Substitutions in a nanobody against the ribonuclease P protein

The target was the protein component of ribonuclease P, the enzyme that matures the 5′ ends of tRNAs, from Chloroflexota. The site combined strand residues, including exposed tryptophans, with parts of helices, an arginine-rich loop and the C-terminal tail.

Target sequence: MKRAYRLRTPEQYQRVRRDGRTWDAGMLMLNAAPNRRRISRCGFIVAKRLGGAVVRNRIRRRVREAVRLLYPQIAPGWDMVFIARSPALAEIAFPQLQALVQRLLQRAGVVQGAVSETPDKD

Starting nanobody (VHH) sequence: EVQLVESGGGVVQPGGSLRLSCAASGFTFSNYVLYWYRQAAGIERELIATITIIGFAGYVDSVKGRFTISRDNSENTMYLQMNSLRAEDTGLYYCARPLGTANGDGYWGQGTLVTVSS

The two are predicted to dock like this:
Amino acid sequence: MKRAYRLRTPEQYQRVRRDGRTWDAGMLMLNAAPNRRRISRCGFIVAKRLGGAVVRNRIRRRVREAVRLLYPQIAPGWDMVFIARSPALAEIAFPQLQALVQRLLQRAGVVQGAVSETPDKD
Amino acid sequence: EVQLVESGGGVVQPGGSLRLSCAASGFTFSNYVLYWYRQAAGIERELIATITIIGFAGYVDSVKGRFTISRDNSENTMYLQMNSLRAEDTGLYYCARPLGTANGDGYWGQGTLVTVSS
Repeated sequence: MKRAYRLRTPEQYQRVRRDGRTWDAGMLMLNAAPNRRRISRCGFIVAKRLGGAVVRNRIRRRVREAVRLLYPQIAPGWDMVFIARSPALAEIAFPQLQALVQRLLQRAGVVQGAVSETPDKD
Repeated sequence: EVQLVESGGGVVQPGGSLRLSCAASGFTFSNYVLYWYRQAAGIERELIATITIIGFAGYVDSVKGRFTISRDNSENTMYLQMNSLRAEDTGLYYCARPLGTANGDGYWGQGTLVTVSS
């Protein structure tokens, strides 16, 4: 995912927490707020309690990759923070991780196009 | 063909109100996040409000608390209720379904003019 599409500073993350809403899918949470840009930006939080640096980096890379594949369907102008809540994110099958990400984005209402508003149908 | 048609603009005194409408056709309205932009003379278009597929609304600080975005999926129409209007709100108001590219590609209406003057 290109650097322009990433949240980078603590101030950017804090703004999303302050101004946004949160959706929870157990292992993964989404915090999202509108931004003033033409593009959407993504950030990732992986708490230290989920494992050592290798495990946390694996979780971050896998979540980032799932988000990258869905990015073309994400409506522009949103800052989104994905919060890892379980070390299982390092090990679950990638299609299951992708489904978690998609479900969160659909519940937030930021996935658009031909996608149904009823995600379980897919 | 995707079409977005704004209406409801006009001349109003400071402190007044207007309600803008955006009639949409040529796409499945309920499946898209929608946007209001405005453009004052000599300035680039600026995002002012957006509304998600589920009705979650977002606003820029300059209009928060004064403007309300809404949508009616059964009528394929988005609205912008503008209250407590100020001279700085004067401009051409667009509804949009942008593509999210840096070059600003997407579907735009022709705009409706709002003039706030004493």

Every structure and effect on binding described here was computed, not measured. Numbering runs sequentially along each chain rather than following an antibody scheme.

In the starting model, the binder's CDR1 lay against target Ala75, Gln112 and Gly113. CDR2 covered target Trp23, Trp78 and Gly109, while binder Tyr35 and Pro98 met target Pro76. Each variant was made from, and compared with, the best design up to that point, called the template.

Predicted affinity for the target increased following P98L. This CDR3 position still rested against target Pro76, but its backbone now also hydrogen bonded to target Gln112. Proline lacks an amide hydrogen and restricts the main chain, so leucine may have helped by freeing the backbone while preserving a nonpolar contact. This variant became the template.

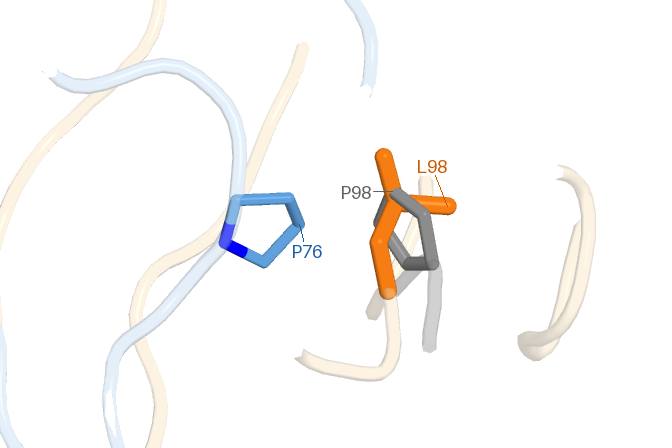
P98L beside target Pro76, with the old side chain in gray, the new one in orange and the target in blue. The close-ups each come from a single predicted structure, whose polar contacts are dashed; the text goes by what most predictions agree on, which may be fewer bonds.

After T101S, the nanobody was predicted to bind about as before. Thr101 in CDR3 had leaned on target Tyr71, whereas serine, a methyl group smaller, kept no consistent contact. That interaction apparently counted for little in this template, and threonine stayed.

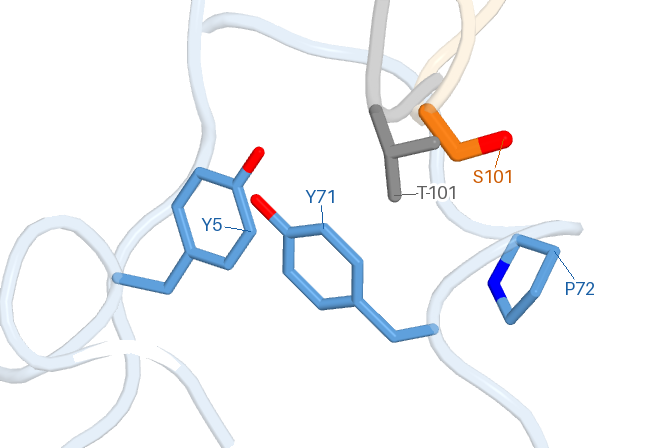
T101S with target Tyr5, Tyr71 and Pro72.

T28G was predicted to be neutral for binding. Neither threonine nor glycine at this CDR1 position engaged the target persistently, so there seemed to be little to lose by removing the side chain. The template was unchanged.

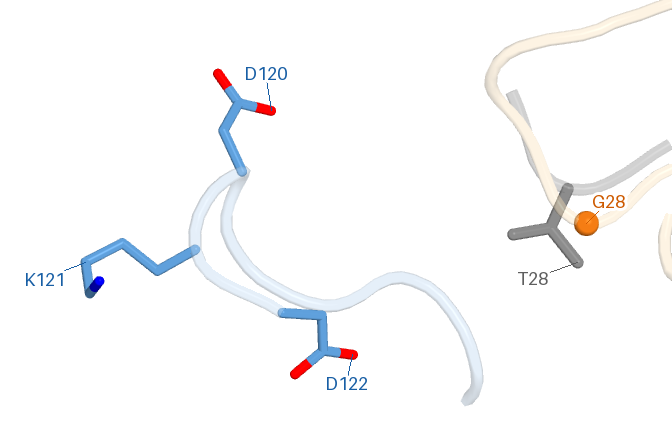
T28G with target Asp120, Lys121 and Asp122.

Following V33M+T52H, the modelled complex was much less stable. Val33 in CDR1 had contacted target Ala75 and bonded through its backbone to Gln112, while Thr52 in CDR2 had sat against target Trp78 and Gly109. The variant could not be placed reliably on the target and was dropped. Both replacements were larger, making crowding plausible, but neither could be blamed individually.

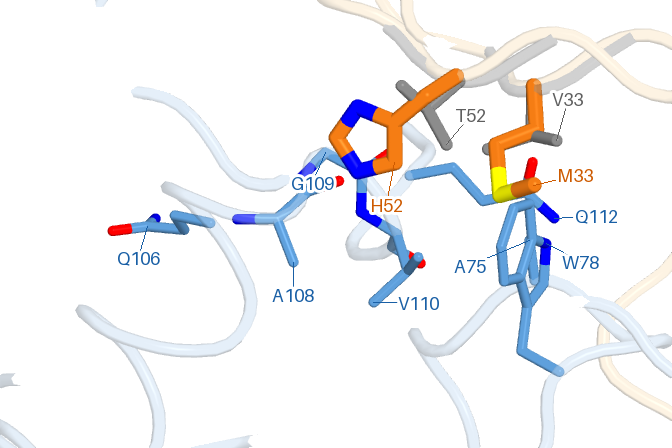
V33M+T52H laid onto the template's pose, with target residues including Ala75, Trp78, Gly109 and Gln112.

The complex with the nanobody bearing I53L was predicted to be tighter. This CDR2 residue kept both its packing and its main-chain hydrogen bond with target Gly109, but stopped touching target Gln112. The contacts alone did not explain the gain, although moving the side-chain branch away from the backbone might have eased the fit. Leu53 was carried forward.

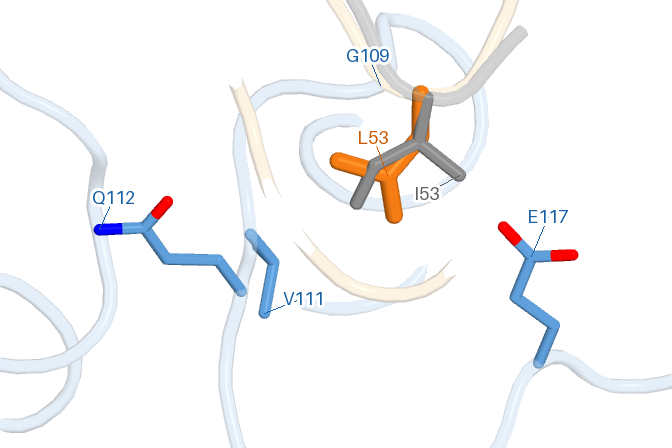
I53L with target Gly109, Val111, Gln112 and Glu117.

L98D was computed to be highly detrimental to binding. In the template, Leu98 lay against target Arg38 and Pro76 and held its backbone bond to Gln112. With aspartate, no convincing binding mode emerged. The nearby arginine might have looked like a salt-bridge partner, but the cost of stripping water from a carboxylate beside a proline ring probably outweighed any attraction. Leucine stayed.

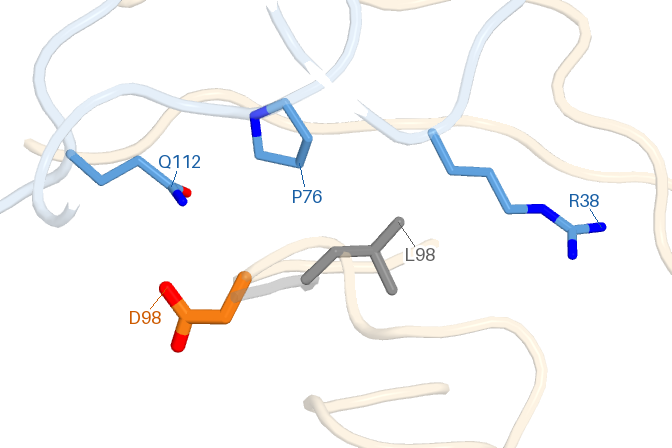
L98D with target Arg38, Pro76 and Gln112.

Following L98T, the predicted stability of the complex fell sharply. Leucine's contacts with target Arg38, Pro76 and Gln112 again gave way to an uncertain pose, and the variant was discarded. Since threonine is uncharged, charge could not be the whole story here. Both short polar residues probably lacked the nonpolar surface that proline and leucine had offered target Pro76.

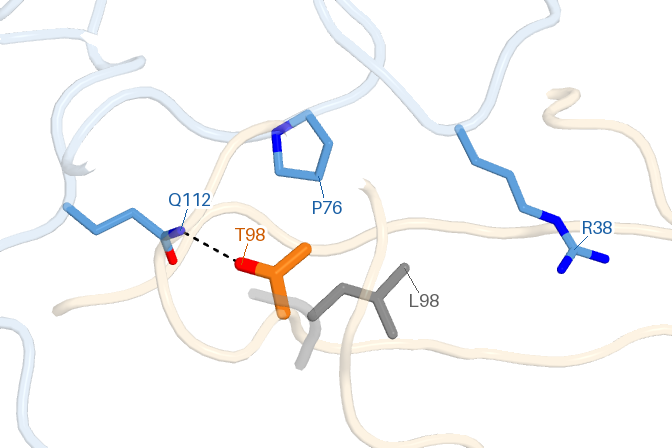
L98T with target Arg38, Pro76 and Gln112.

With G100V, computed affinity decreased relative to the template. Gly100 in CDR3 had only brushed target Tyr71, Pro72, Ile74, Pro76 and Gln112. Valine made a firmer contact with target Pro72, but binder Tyr35 lost its packing against target Pro76, and binder Leu98 lost its bond to target Gln112. Making room for the side chain seemingly cost more than the new contact returned, and glycine was kept.

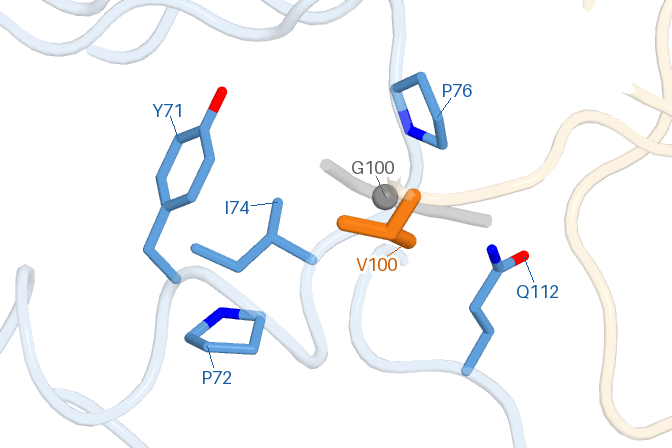
G100V with target Tyr71, Pro72, Ile74, Pro76 and Gln112.

After N103D, the nanobody was expected to bind much as the template did. Asn103 in CDR3 had grazed target Arg38 and Ile39, and aspartate found no lasting partner, not even the arginine. Elsewhere, binder Asn31 gained a hydrogen bond to the backbone of target Gly113, without evident net benefit. The substitution was not adopted.

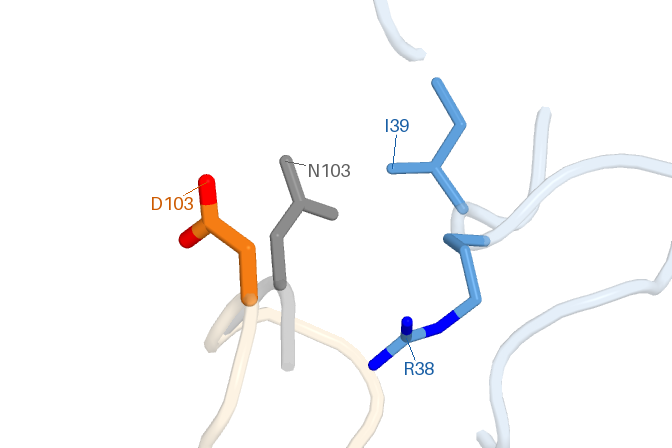
N103D with target Arg38 and Ile39.

Y32K was predicted to harm binding severely. Tyr32 in CDR1 had lain against target Gln112 and Gly113, whereas lysine only skimmed target Gln112 and Glu117. Neighboring Val33 lost its backbone bond to target Gln112, and a new contact between binder Trp108 and target Arg38 did not compensate. The broad ring probably supported the target's tail in a way a flexible, charged chain could not. Tyrosine remained.

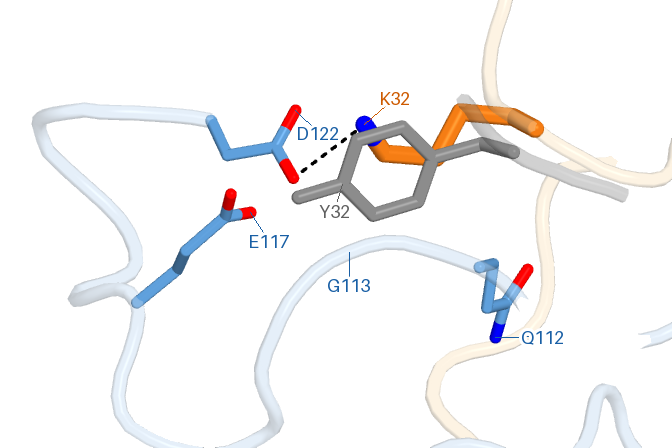
Y32K with target Gln112, Gly113, Glu117 and Asp122.

Following Y32I+G104M, the complex was computed to be far less stable. It had no well-defined arrangement, and the pair was rejected. Binder Tyr32 had contacted target Gln112 and Gly113, while Gly104 in CDR3 had no regular partner. Loss of the ring would fit the lysine result, but methionine could also have disturbed CDR3.

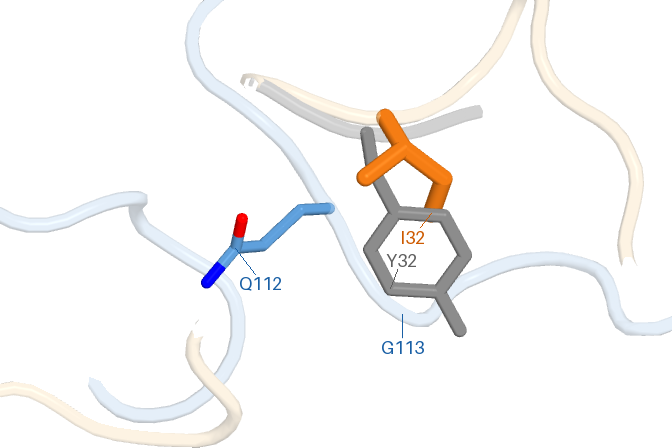
Y32I, from Y32I+G104M, with target Gln112 and Gly113.

The complex bearing G58I was predicted to be much looser than the template's. Gly58 in CDR2 had sat just within reach of target Pro34, and with isoleucine the nanobody had no trustworthy placement. The faint contact may have marked a close approach with no room for a branched side chain. The template stood.

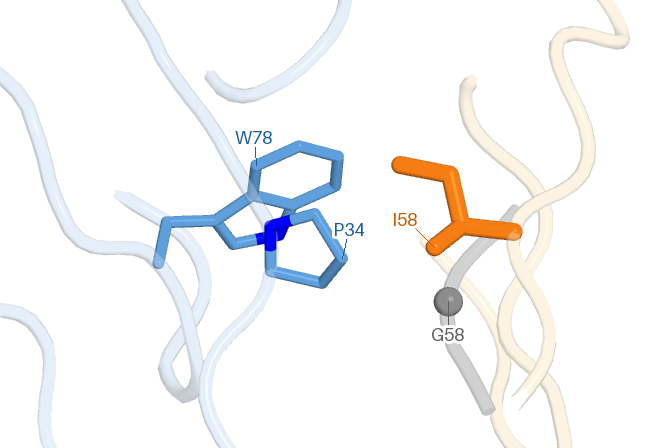
G58I with target Pro34 and Trp78.

G58M caused a large drop in predicted affinity. Once more, glycine's light touch on target Pro34 was replaced by an unresolved binding mode. Methionine is unbranched and flexible, so the trouble probably lay in bulk generally, or in losing a backbone shape that glycine allowed. Binder Gly58 was retained.

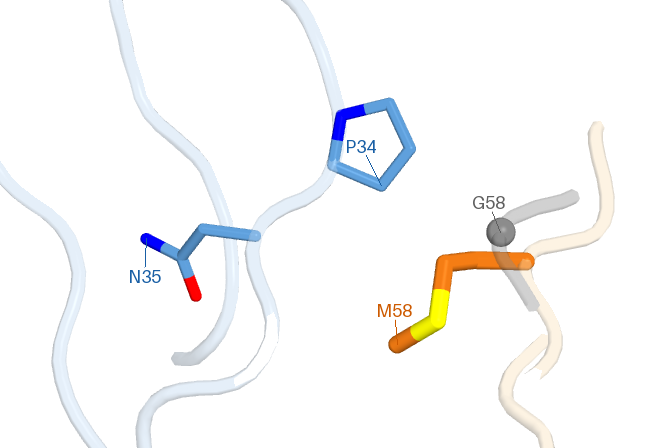
G58M with target Pro34 and Asn35.

After T52N+G104P, the nanobody was predicted to bind more tightly. Asn52 preserved threonine's contacts with target Trp78 and Gly109 and added a hydrogen bond to the backbone of target Ala108. Pro104 lightly touched target Arg38, where glycine had made no steady contact. Binder Phe56 also picked up target Gly20 and Ala33, and framework Leu47 reached target Arg36. The amide's longer reach and a stiffer CDR3 were both plausible contributors, but neither substitution was tested alone. Both entered the template.

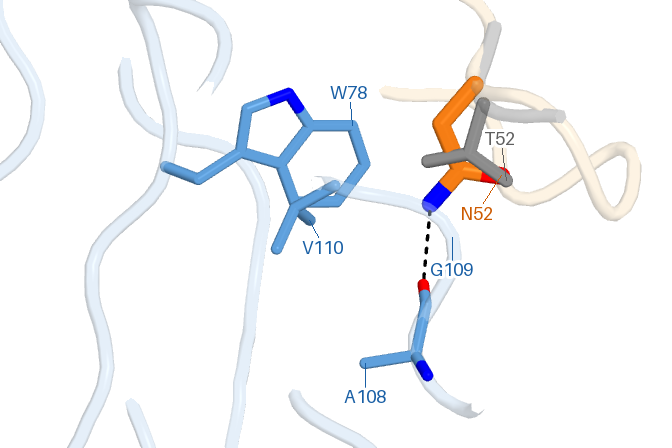
T52N, from T52N+G104P, with target Trp78, Ala108, Gly109 and Val110.

G58V+G100D was strongly detrimental to modelled binding. Binder Gly58 had lain near target Pro34, and Gly100 near target Ile74 and Pro76. The variant gave no dependable structure and was set aside. This agreed with the earlier losses at each glycine, without showing how the damage was divided.

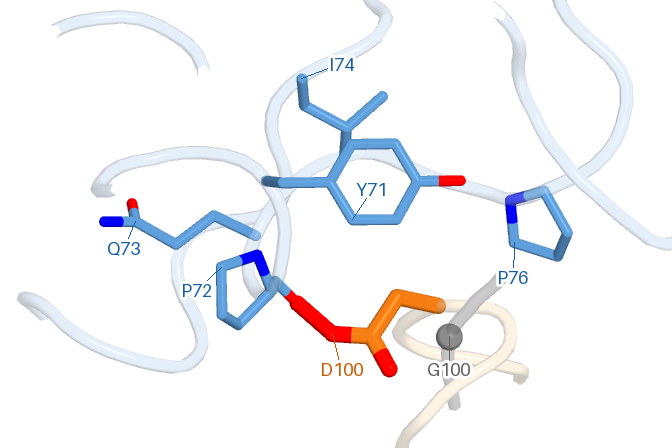
G100D, from G58V+G100D, with target Tyr71, Pro72, Gln73, Ile74 and Pro76.

Following N31S, the predicted complex was more stable. In this template, Asn31 of CDR1 made only glancing contacts with target Val111, Gln112, Gly113 and Ser116. Serine restored the main-chain hydrogen bond with target Gly113 seen in the starting design. In CDR3, the Leu99 backbone gained a bond to target Gln112, and Thr101 gained bonds to target Ser40 and the Ile74 backbone. The smaller residue may have let both loops settle closer, and it was carried forward.

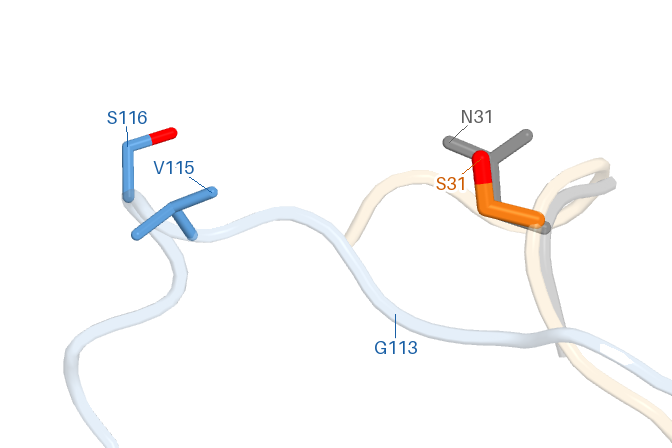
N31S with target Gly113, Val115 and Ser116.

The complex bearing N52D+T101S was expected to be far looser than the template's. Binder Asn52 had bonded to the backbone of target Ala108, and Thr101 was by now nestled among target Tyr5, Ile39, Ser40 and Tyr71. No reliable pose was found for the variant, which was dropped. Aspartate cannot donate a side-chain hydrogen bond to a carbonyl as asparagine can, which offered one explanation. However, the earlier neutral result did not clear T101S, because threonine had since acquired more contacts to lose.

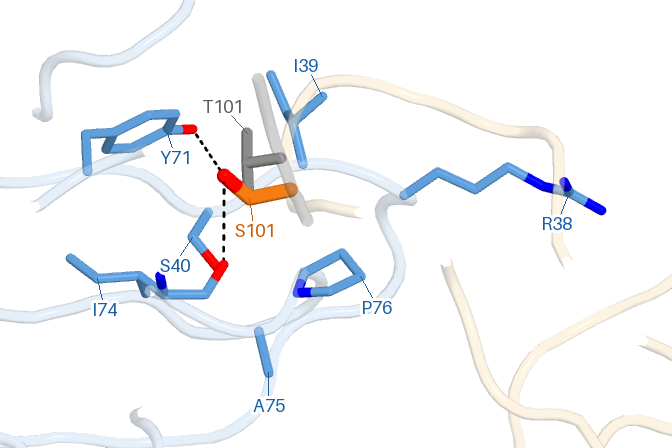
T101S, from N52D+T101S, with target residues including Ile39, Ser40, Tyr71 and Ile74.

The best design overall carried N31S+T52N+I53L+P98L+G104P and was predicted to bind far better than the starting nanobody, with a confidently modelled interface.

Final sequence: EVQLVESGGGVVQPGGSLRLSCAASGFTFSSYVLYWYRQAAGIERELIATINLIGFAGYVDSVKGRFTISRDNSENTMYLQMNSLRAEDTGLYYCARLLGTANPDGYWGQGTLVTVSS

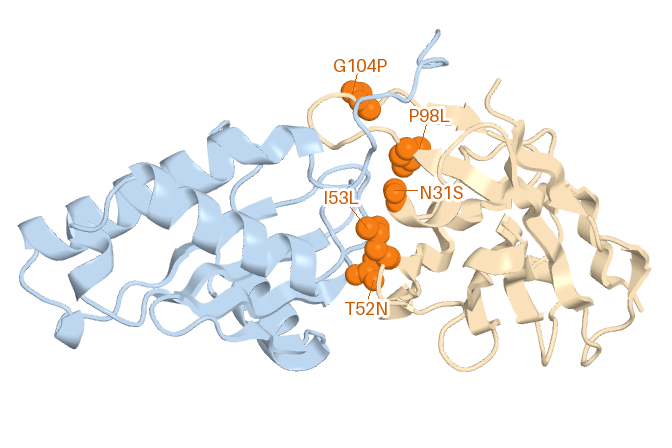
The final complex, with the target in pale blue, the binder in pale orange and side chains that differ from the start as orange spheres.

Taken together, the predictions favored a binder that held the target's C-terminal region through its own backbone: Ser31 bonded to target Gly113, Leu53 to target Gly109, and Val33, Leu98 and Leu99 to target Gln112. The preferred side chains were a small serine at binder position 31, an aromatic ring at 32, leucine at 53 and nonpolar leucine at 98, against target Pro76. A compact, neutral hydrogen-bond donor suited position 52, although asparagine was only tested together with Pro104.

Around these, binder Phe56 covered the patch around target Trp23 and Trp78, Tyr35 held target Pro76, and Tyr107 met target Pro119 and Asp120, though none of the three was varied. Binder Thr101 ended up well packed and Thr28 bonded to target Glu117, so their early tolerance of substitution might not carry over.

The predictions disfavored short polar residues at binder position 98, loss of the Tyr32 ring, and every replacement tried for Gly58 or Gly100, even though those glycines hardly touched the target. They also argued against enlarging positions 33 and 52 together, and against pairing an acid at 52 with serine at 101.